User: The target is the ATP-dependent Clp protease adapter protein ClpS from Rubellimicrobium, and the binder is a 68-residue minibinder.

Target sequence: MTGQAHIMADRPGRDKDGGTGVKLETRTKTQRPPLYKVLILNDDYTPMEFVVHVLERFFGLSHAQAFDLMLTVHKKGLAVVGVYSYEIAETKVALVMDFAQRHQHPLQCTMEKECRPGAAP

Starting binder sequence: DMFDRFRELAAEYLEEGLSASEIIKRFREEFGDEMDEEMEKMFEYAEKNFDNPLSALMVIFKYLAGFQ

The predicted pose of the binder on its target:
């Protein structure tokens, strides 16, 4: 531990100093990466037990959470089961779709961007 | 509405860790005066065929969703 506490840390005071040297040319826009909802859609053919199992296995939900979310899918026609970065959402969709297909169920899983990312209303 | 009540109770019972037989017993008591022959047959079927709490709940849900 030294006396350089004010040259590190997450202090606001140091954020302005020297961070814009010649090496700092963040001329590229800085934008928060968008997040993506992963959704499960209802159908009349996929067993409810399978839907609960998918929710537990691929989304880490407890028995109670998975059952309750399965009820939402049934009542509302679909449900958001998680929100992730693009790459993680894409991976989860692919895993669920492959798993459902291997078990010969028509279960659909999809993703959509969450909200309008930074665009003016 | 009976679906909303089912949903609320199911979540509670699963979080309590009740067995399938305990869940069925609780729902028999809950439906008391509303019990008819079809509902009693559903409960008997669930008791005889399922030891898993989720399976018991799914039988009850299918009854409520398909016959309401």

Every structure and every shift in binding we discuss is a computer prediction, not a measurement. Would ordering K62W, in the binder's helix 4, give me a better binder than I have now?

Expert: No, K62W is predicted to be a much worse binder, so the starting design remains the incumbent. K62 lies against the target's M48, whereas the model finds no dependable placement for W62. One plausible reason is size: a bulky, rigid aromatic replaces a slim, flexible chain. The lysine's positive charge is lost too, close to the target's acidic E49.

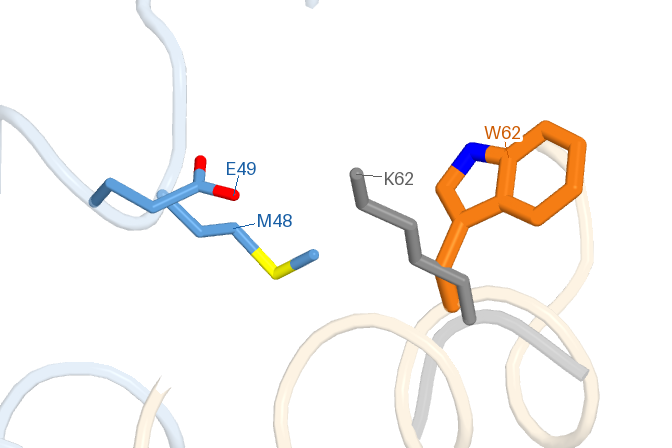
Close-up of K62W laid onto the earlier design's pose, with the old side chain in gray, the new one in orange and the target's M48 and E49 in blue. Throughout, dashed lines are the polar contacts of just the one model drawn; the text follows the consensus of the predictions, so the two can differ.

User: What consequence does R7I, in helix 1, have for the binding of the binder to the target?

Expert: Binding is predicted to become far weaker with R7I, and the incumbent keeps R7. That arginine touches the target's D68, L71 and T72, forming a salt bridge with D68 and a hydrogen bond with T72. I7 has no reliably modelled position. Isoleucine can offer greasy contact but neither of those polar interactions, which probably accounts for much of the loss.

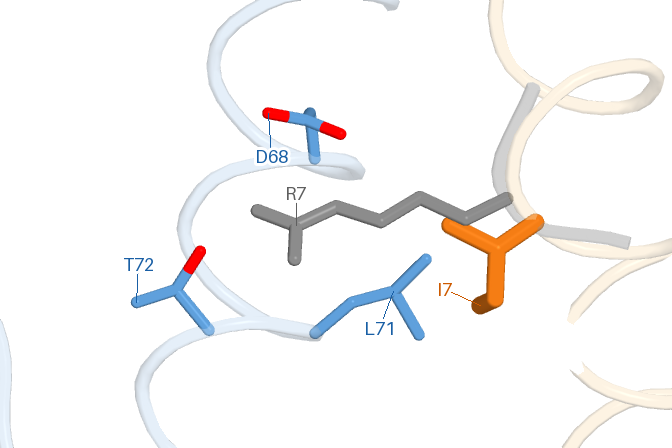
Close-up of R7I laid onto the earlier design's pose, with the target's D68, L71 and T72.

User: Can you tell me whether binding to the target gets worse or better with the L54Y mutant? That residue is in helix 4.

Expert: Worse, most likely, and by a wide margin in the predictions; L54 stays. In the incumbent, L54 nestles against the target's H63 and F67. The model can't place Y54 with any assurance, so its new contacts are unknown. Tyrosine is larger than leucine and carries a polar hydroxyl, and my inference is that this spot has little tolerance for one or both of those features.

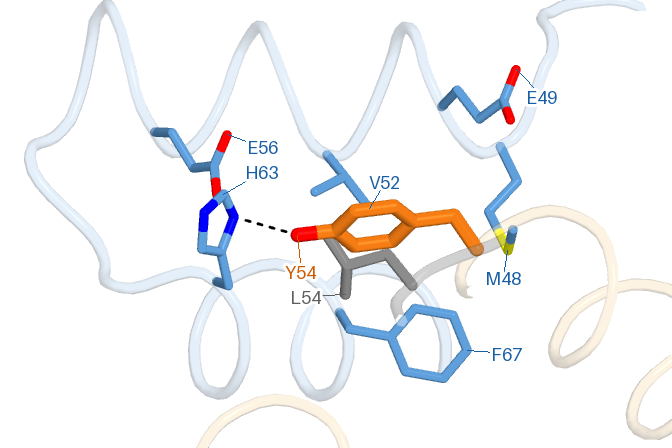
Close-up of L54Y, with the target's M48, E49, V52, E56, H63 and F67.

User: With respect to the target, does the F3M mutant bind more tightly than the incumbent? F3 is near the start of helix 1.

Expert: No; binding is predicted to be much weaker with F3M, so F3 is retained. The phenylalanine rests on the target's L71 and on the carbon chain of its K75. M3 gets no trustworthy placement. Both side chains are hydrophobic, so greasiness alone can't explain the drop. The flat aromatic ring may matter here, but the contacts don't settle it.

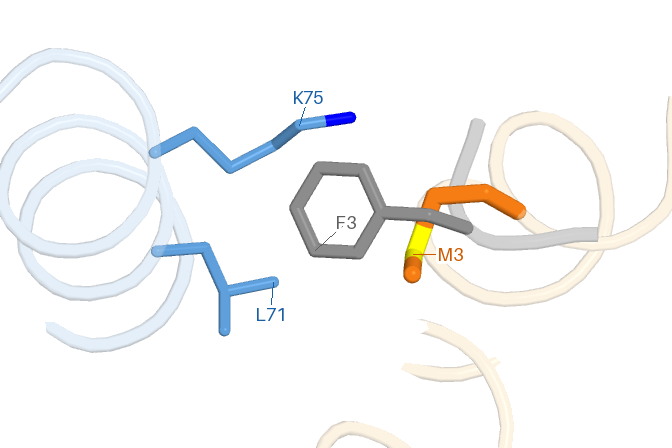
Close-up of F3M, with the target's L71 and K75.

User: Back to position 7 in helix 1. Does R7Q make this a weaker binder of the target?

Expert: No, a stronger one: R7Q is predicted to improve binding, and it becomes the new incumbent. The arginine's salt bridge with the target's D68 disappears, but Q7 hydrogen-bonds to D68, through both its side chain and its backbone, and to T72, while still touching L71. Glutamine is shorter and uncharged, yet still polar. The likely lesson is that hydrogen bonding matters more here than positive charge. E15, also in helix 1, gains contact with the target's A64, so the gain may not come from Q7's contacts alone.

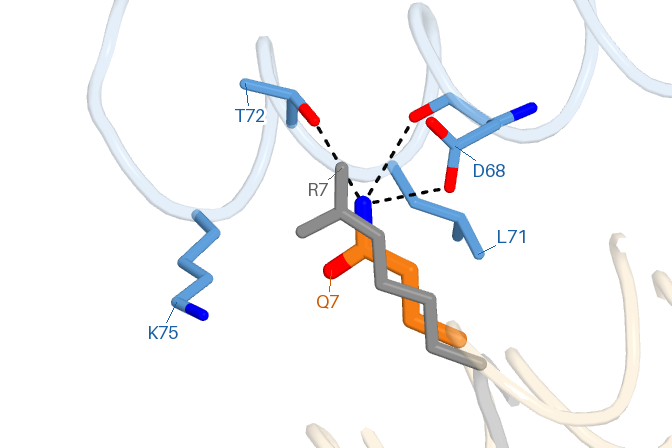
Close-up of R7Q, with the target's D68, L71, T72 and K75.

User: Would ordering E44D, on top of R7Q, give me a better binder than I have now? It is in helix 3.

Expert: No, an equivalent binder is what the predictions suggest, so E44 stays. Neither E44 nor D44 has a lasting contact with the target, and both are acidic, so little change is unsurprising. The model does lose one contact elsewhere, between the binder's M58 and the target's V52, but with no visible penalty overall.

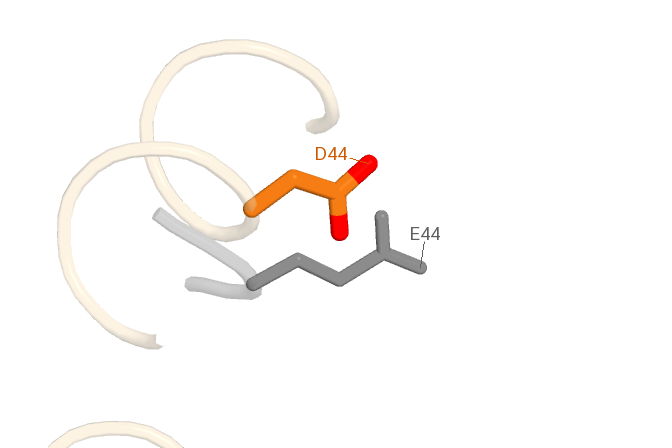
Close-up of E44D, with no target residue near enough to be drawn.

User: What consequence does L57F, in helix 4, have for binding to the target?

Expert: Binding is predicted to become far weaker with L57F, and the incumbent is unchanged. L57 sits against the target's F67. Replacing it with phenylalanine keeps the position hydrophobic, yet the model has no firm idea where F57 goes. Since greasiness is preserved, the extra bulk of the ring is the likelier problem, perhaps because there isn't room for it beside F67.

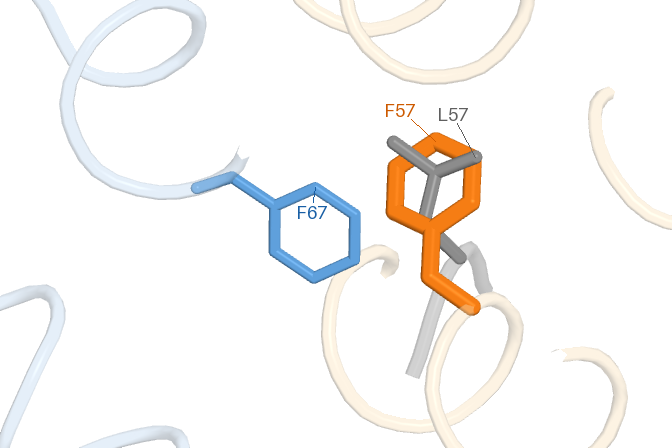
Close-up of L57F, with the target's F67.

User: Can you tell me whether binding gets worse or better with the F61E mutant, also in helix 4?

Expert: Worse, most likely, and the predicted loss is large; F61 is kept. The phenylalanine covers the target's M48 and L71 and also touches H74. E61 has no well-supported placement in the model. Glutamate is negatively charged and suits water better than a greasy surface, so it is probably a poor substitute for an aromatic ring against M48 and L71.

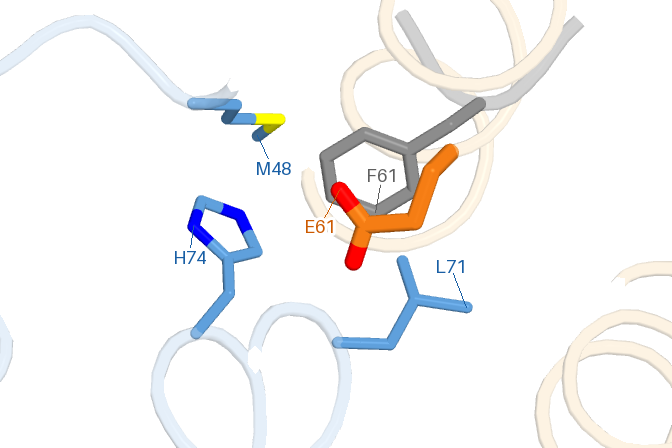
Close-up of F61E, with the target's M48, L71 and H74.

User: Does the A11K mutant, in helix 1, bind the target more tightly than the incumbent?

Expert: Yes, it is predicted to bind more tightly, and A11K joins R7Q in the new incumbent. A11 is too short to do more than graze the target's A64 and D68. K11 reaches D68, lies against it and forms a salt bridge. The simplest inference is that a long, positively charged chain makes use of an acidic residue that alanine leaves largely unanswered.

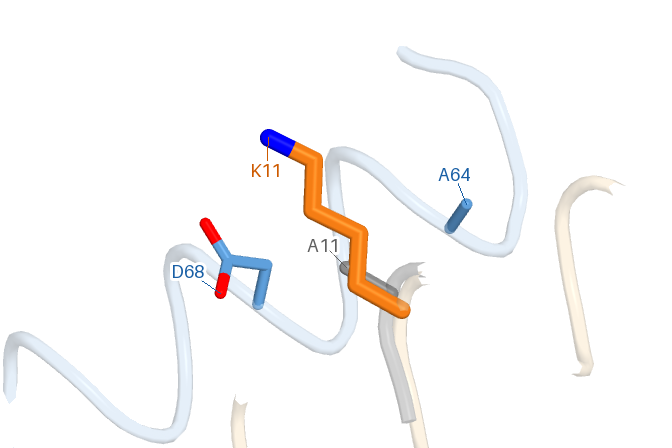
Close-up of A11K, with the target's A64 and D68.

User: With both swaps in place, does G17E make this binder a weaker binder of the target? G17 is in a loop.

Expert: No, binding is predicted to be essentially unchanged, so G17 stays. Neither the glycine nor the glutamate that replaces it keeps a contact with the target. The added negative charge apparently falls too far from the interface to count for much in the model.

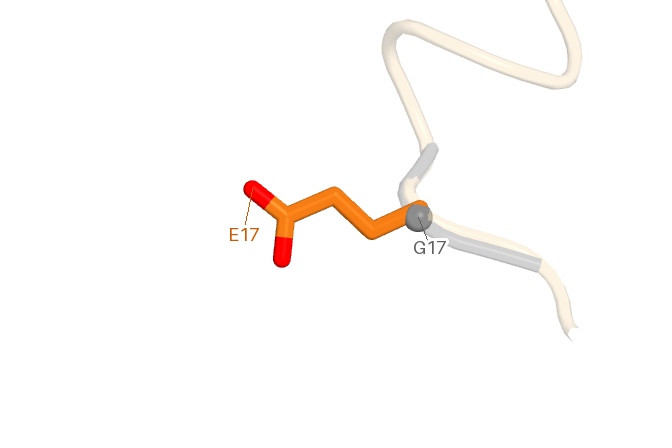
Close-up of G17E, with no target residue near enough to be drawn.

User: Would ordering Q7D, starting from the current glutamine, give me a better binder than I have now?

Expert: No, a much worse binder, according to the predictions; Q7 stays. Q7 hydrogen-bonds to the target's D68 and T72 and touches L71, while D7 can't be placed with confidence. Aspartate is polar, so polarity by itself isn't enough. It is also negatively charged, and repulsion from the target's own D68 is a likely reason for the drop.

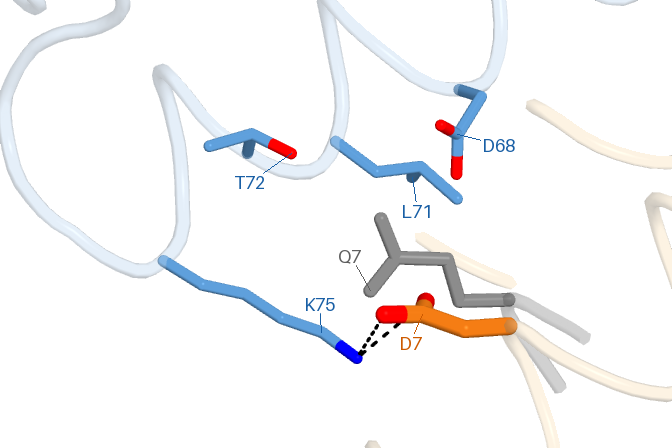
Close-up of Q7D, with the target's D68, L71, T72 and K75.

User: What consequence does Q7L have for binding to the target?

Expert: Binding is predicted to become far weaker with Q7L, so the incumbent still carries Q7. Leucine is close to glutamine in size but can't form its side-chain hydrogen bonds with the target's D68 and T72. The model gives L7 no secure position. Together with the poor prediction for R7I, this suggests that greasy contact with L71 can't make up for the missing polar interactions.

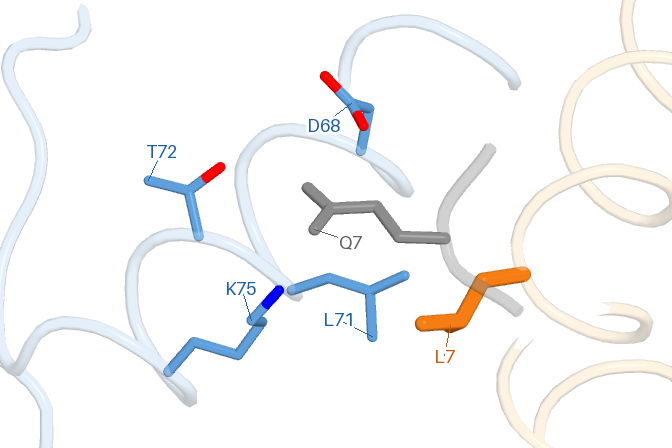
Close-up of Q7L, with the target's D68, L71, T72 and K75.

User: At position 57 in helix 4, can you tell me whether binding gets worse or better with the L57Y mutant?

Expert: Worse, most likely, with another large predicted loss; L57 remains. The leucine's partner is the target's F67, and Y57 has no convincing placement there. Tyrosine brings an aromatic ring, as L57F did, plus a hydroxyl. As both aromatic swaps fare badly, the shared ring is the likelier culprit, though the hydroxyl may add to the trouble.

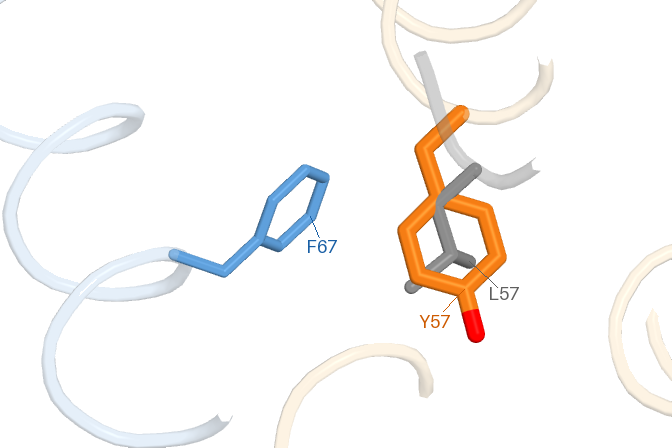
Close-up of L57Y, with the target's F67.

User: Does the S19P mutant, in a loop, bind the target more tightly than the incumbent?

Expert: No, binding is predicted to be essentially unchanged, and S19 is kept. Serine and proline are both without a stable target contact at this position. Proline restricts the backbone more than serine does, but the model shows no clear benefit or harm from that here.

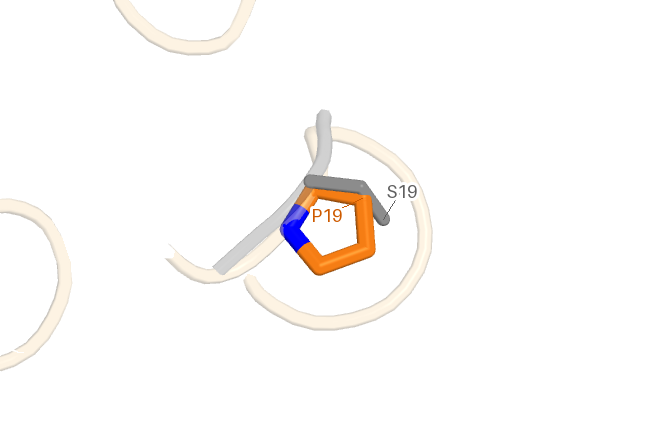
Close-up of S19P, with no target residue near enough to be drawn.

User: Does L14F, in helix 1, make this a weaker binder of the target?

Expert: Yes, much weaker in the predictions, so L14 stays. This time the model does place the new side chain: F14 keeps L14's contacts with the target's A64 and F67 and adds H63. However, K11 loses its contact and salt bridge with D68, and E15 loses its contact with A64. The larger ring may disturb how helix 1 sits, costing more than its extra contact returns.

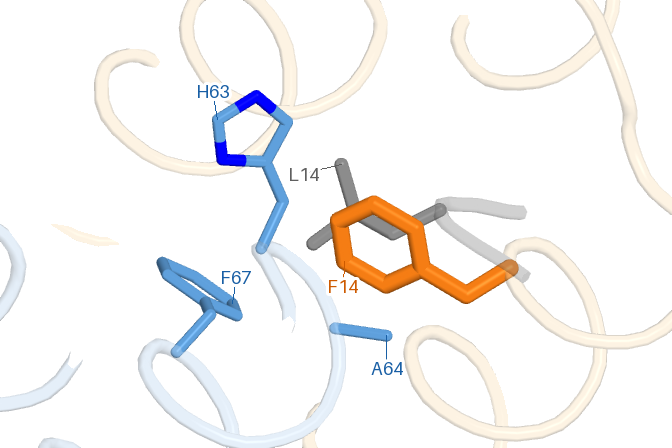
Close-up of L14F, with the target's H63, A64 and F67.

User: Would ordering R5K, in helix 1, give me a better binder than I have now?

Expert: No, an equivalent binder is expected, so the incumbent keeps R5. Neither R5 nor K5 holds a steady contact with the target. The swap also preserves the positive charge, so there is little reason to expect a difference.

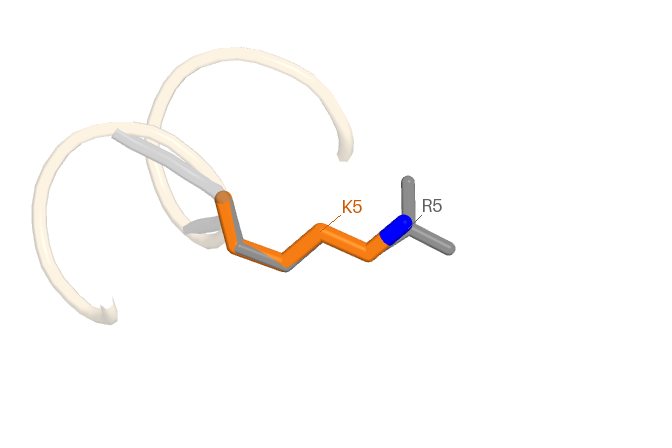
Close-up of R5K, with no target residue near enough to be drawn.

User: What consequence does N52E, in a loop, have for binding to the target?

Expert: None to speak of; predicted binding is about the same, and N52 is retained. Both N52 and E52 lack a steady target contact. Elsewhere, E15 no longer touches the target's A64 in the model, yet the overall prediction barely moves. That contact may therefore contribute little by itself.

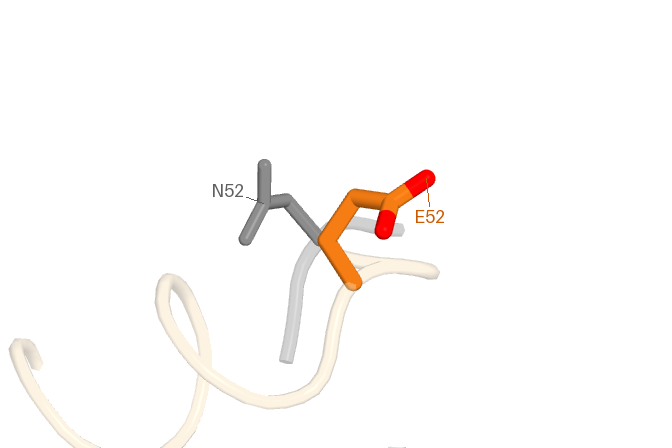
Close-up of N52E, with no target residue near enough to be drawn.

User: Can you tell me whether binding gets worse or better with the Y45N mutant, in helix 3?

Expert: Most likely neither; predicted binding stays about level, and Y45 is kept. The tyrosine has no lasting contact with the target, and nor does the asparagine. Exchanging a large aromatic for a small polar residue is a substantial change, but here it happens away from the modelled interface.

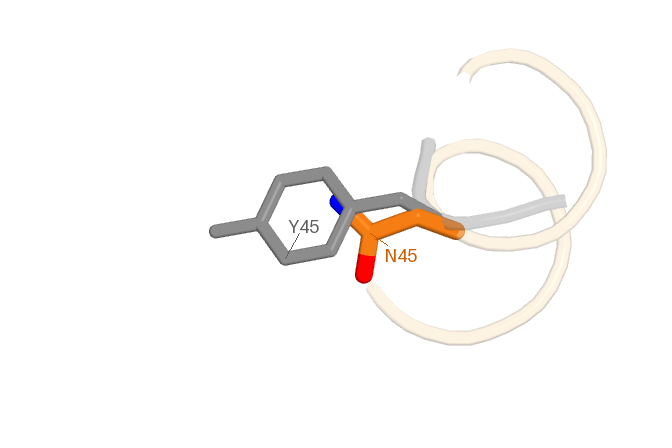
Close-up of Y45N, with no target residue near enough to be drawn.

User: Which design is the best overall, and how does it compare with the start?

Expert: The best is the starting design with R7Q + A11K, and it is predicted to bind far better than the start. Its modelled interface is confident. It also shows two salt bridges absent from the starting model, from the binder's D4 to the target's K75 and from K62 to E49. No swap tests what either contributes.

Final binder sequence: DMFDRFQELAKEYLEEGLSASEIIKRFREEFGDEMDEEMEKMFEYAEKNFDNPLSALMVIFKYLAGFQ

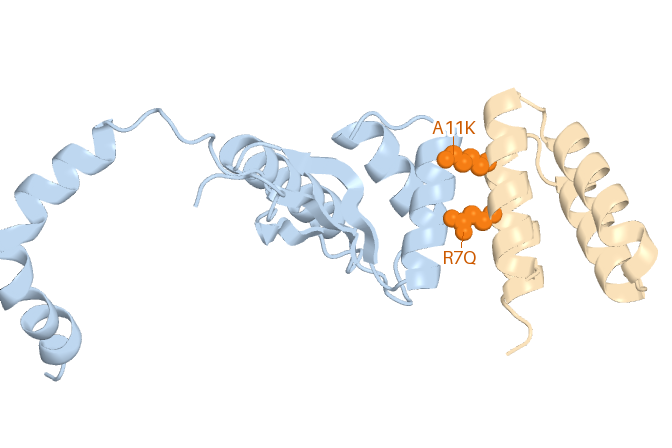
The whole final complex, with the target in pale blue, the binder in pale orange and the side chains that differ from the start, Q7 and K11, as orange spheres.

User: So what does this target want from a binder?

Expert: The predictions favor a two-helix grip, with helices 1 and 4 of the binder supplying the contacts. At its center is the target's F67, met by F6, A10, L14, L54, L57 and M58. Where this greasy patch was tested, leucine is preferred: aromatics at 14, 54 and 57 all look much worse, so avoid adding bulk there. F6, A10 and M58 were never varied, so their best side chains remain open.

Aromatics do suit the edges. Keep F3 beside L71 and K75, where methionine falls short, and F61 over M48 and L71, where a negative charge does badly.

Around D68 and T72, the predictions favor polar partners. Position 7 wants an uncharged side chain that can hydrogen-bond: glutamine surpasses arginine, while isoleucine, leucine and aspartate all do poorly. Position 11 rewards a long, positive lysine that pairs with D68. At 62, keep lysine near M48 and E49 rather than tryptophan.

The swaps tried at 5, 17, 19, 44, 45 and 52, away from the interface, make little predicted difference, so the contacting faces of helices 1 and 4 are the better place to look for gains.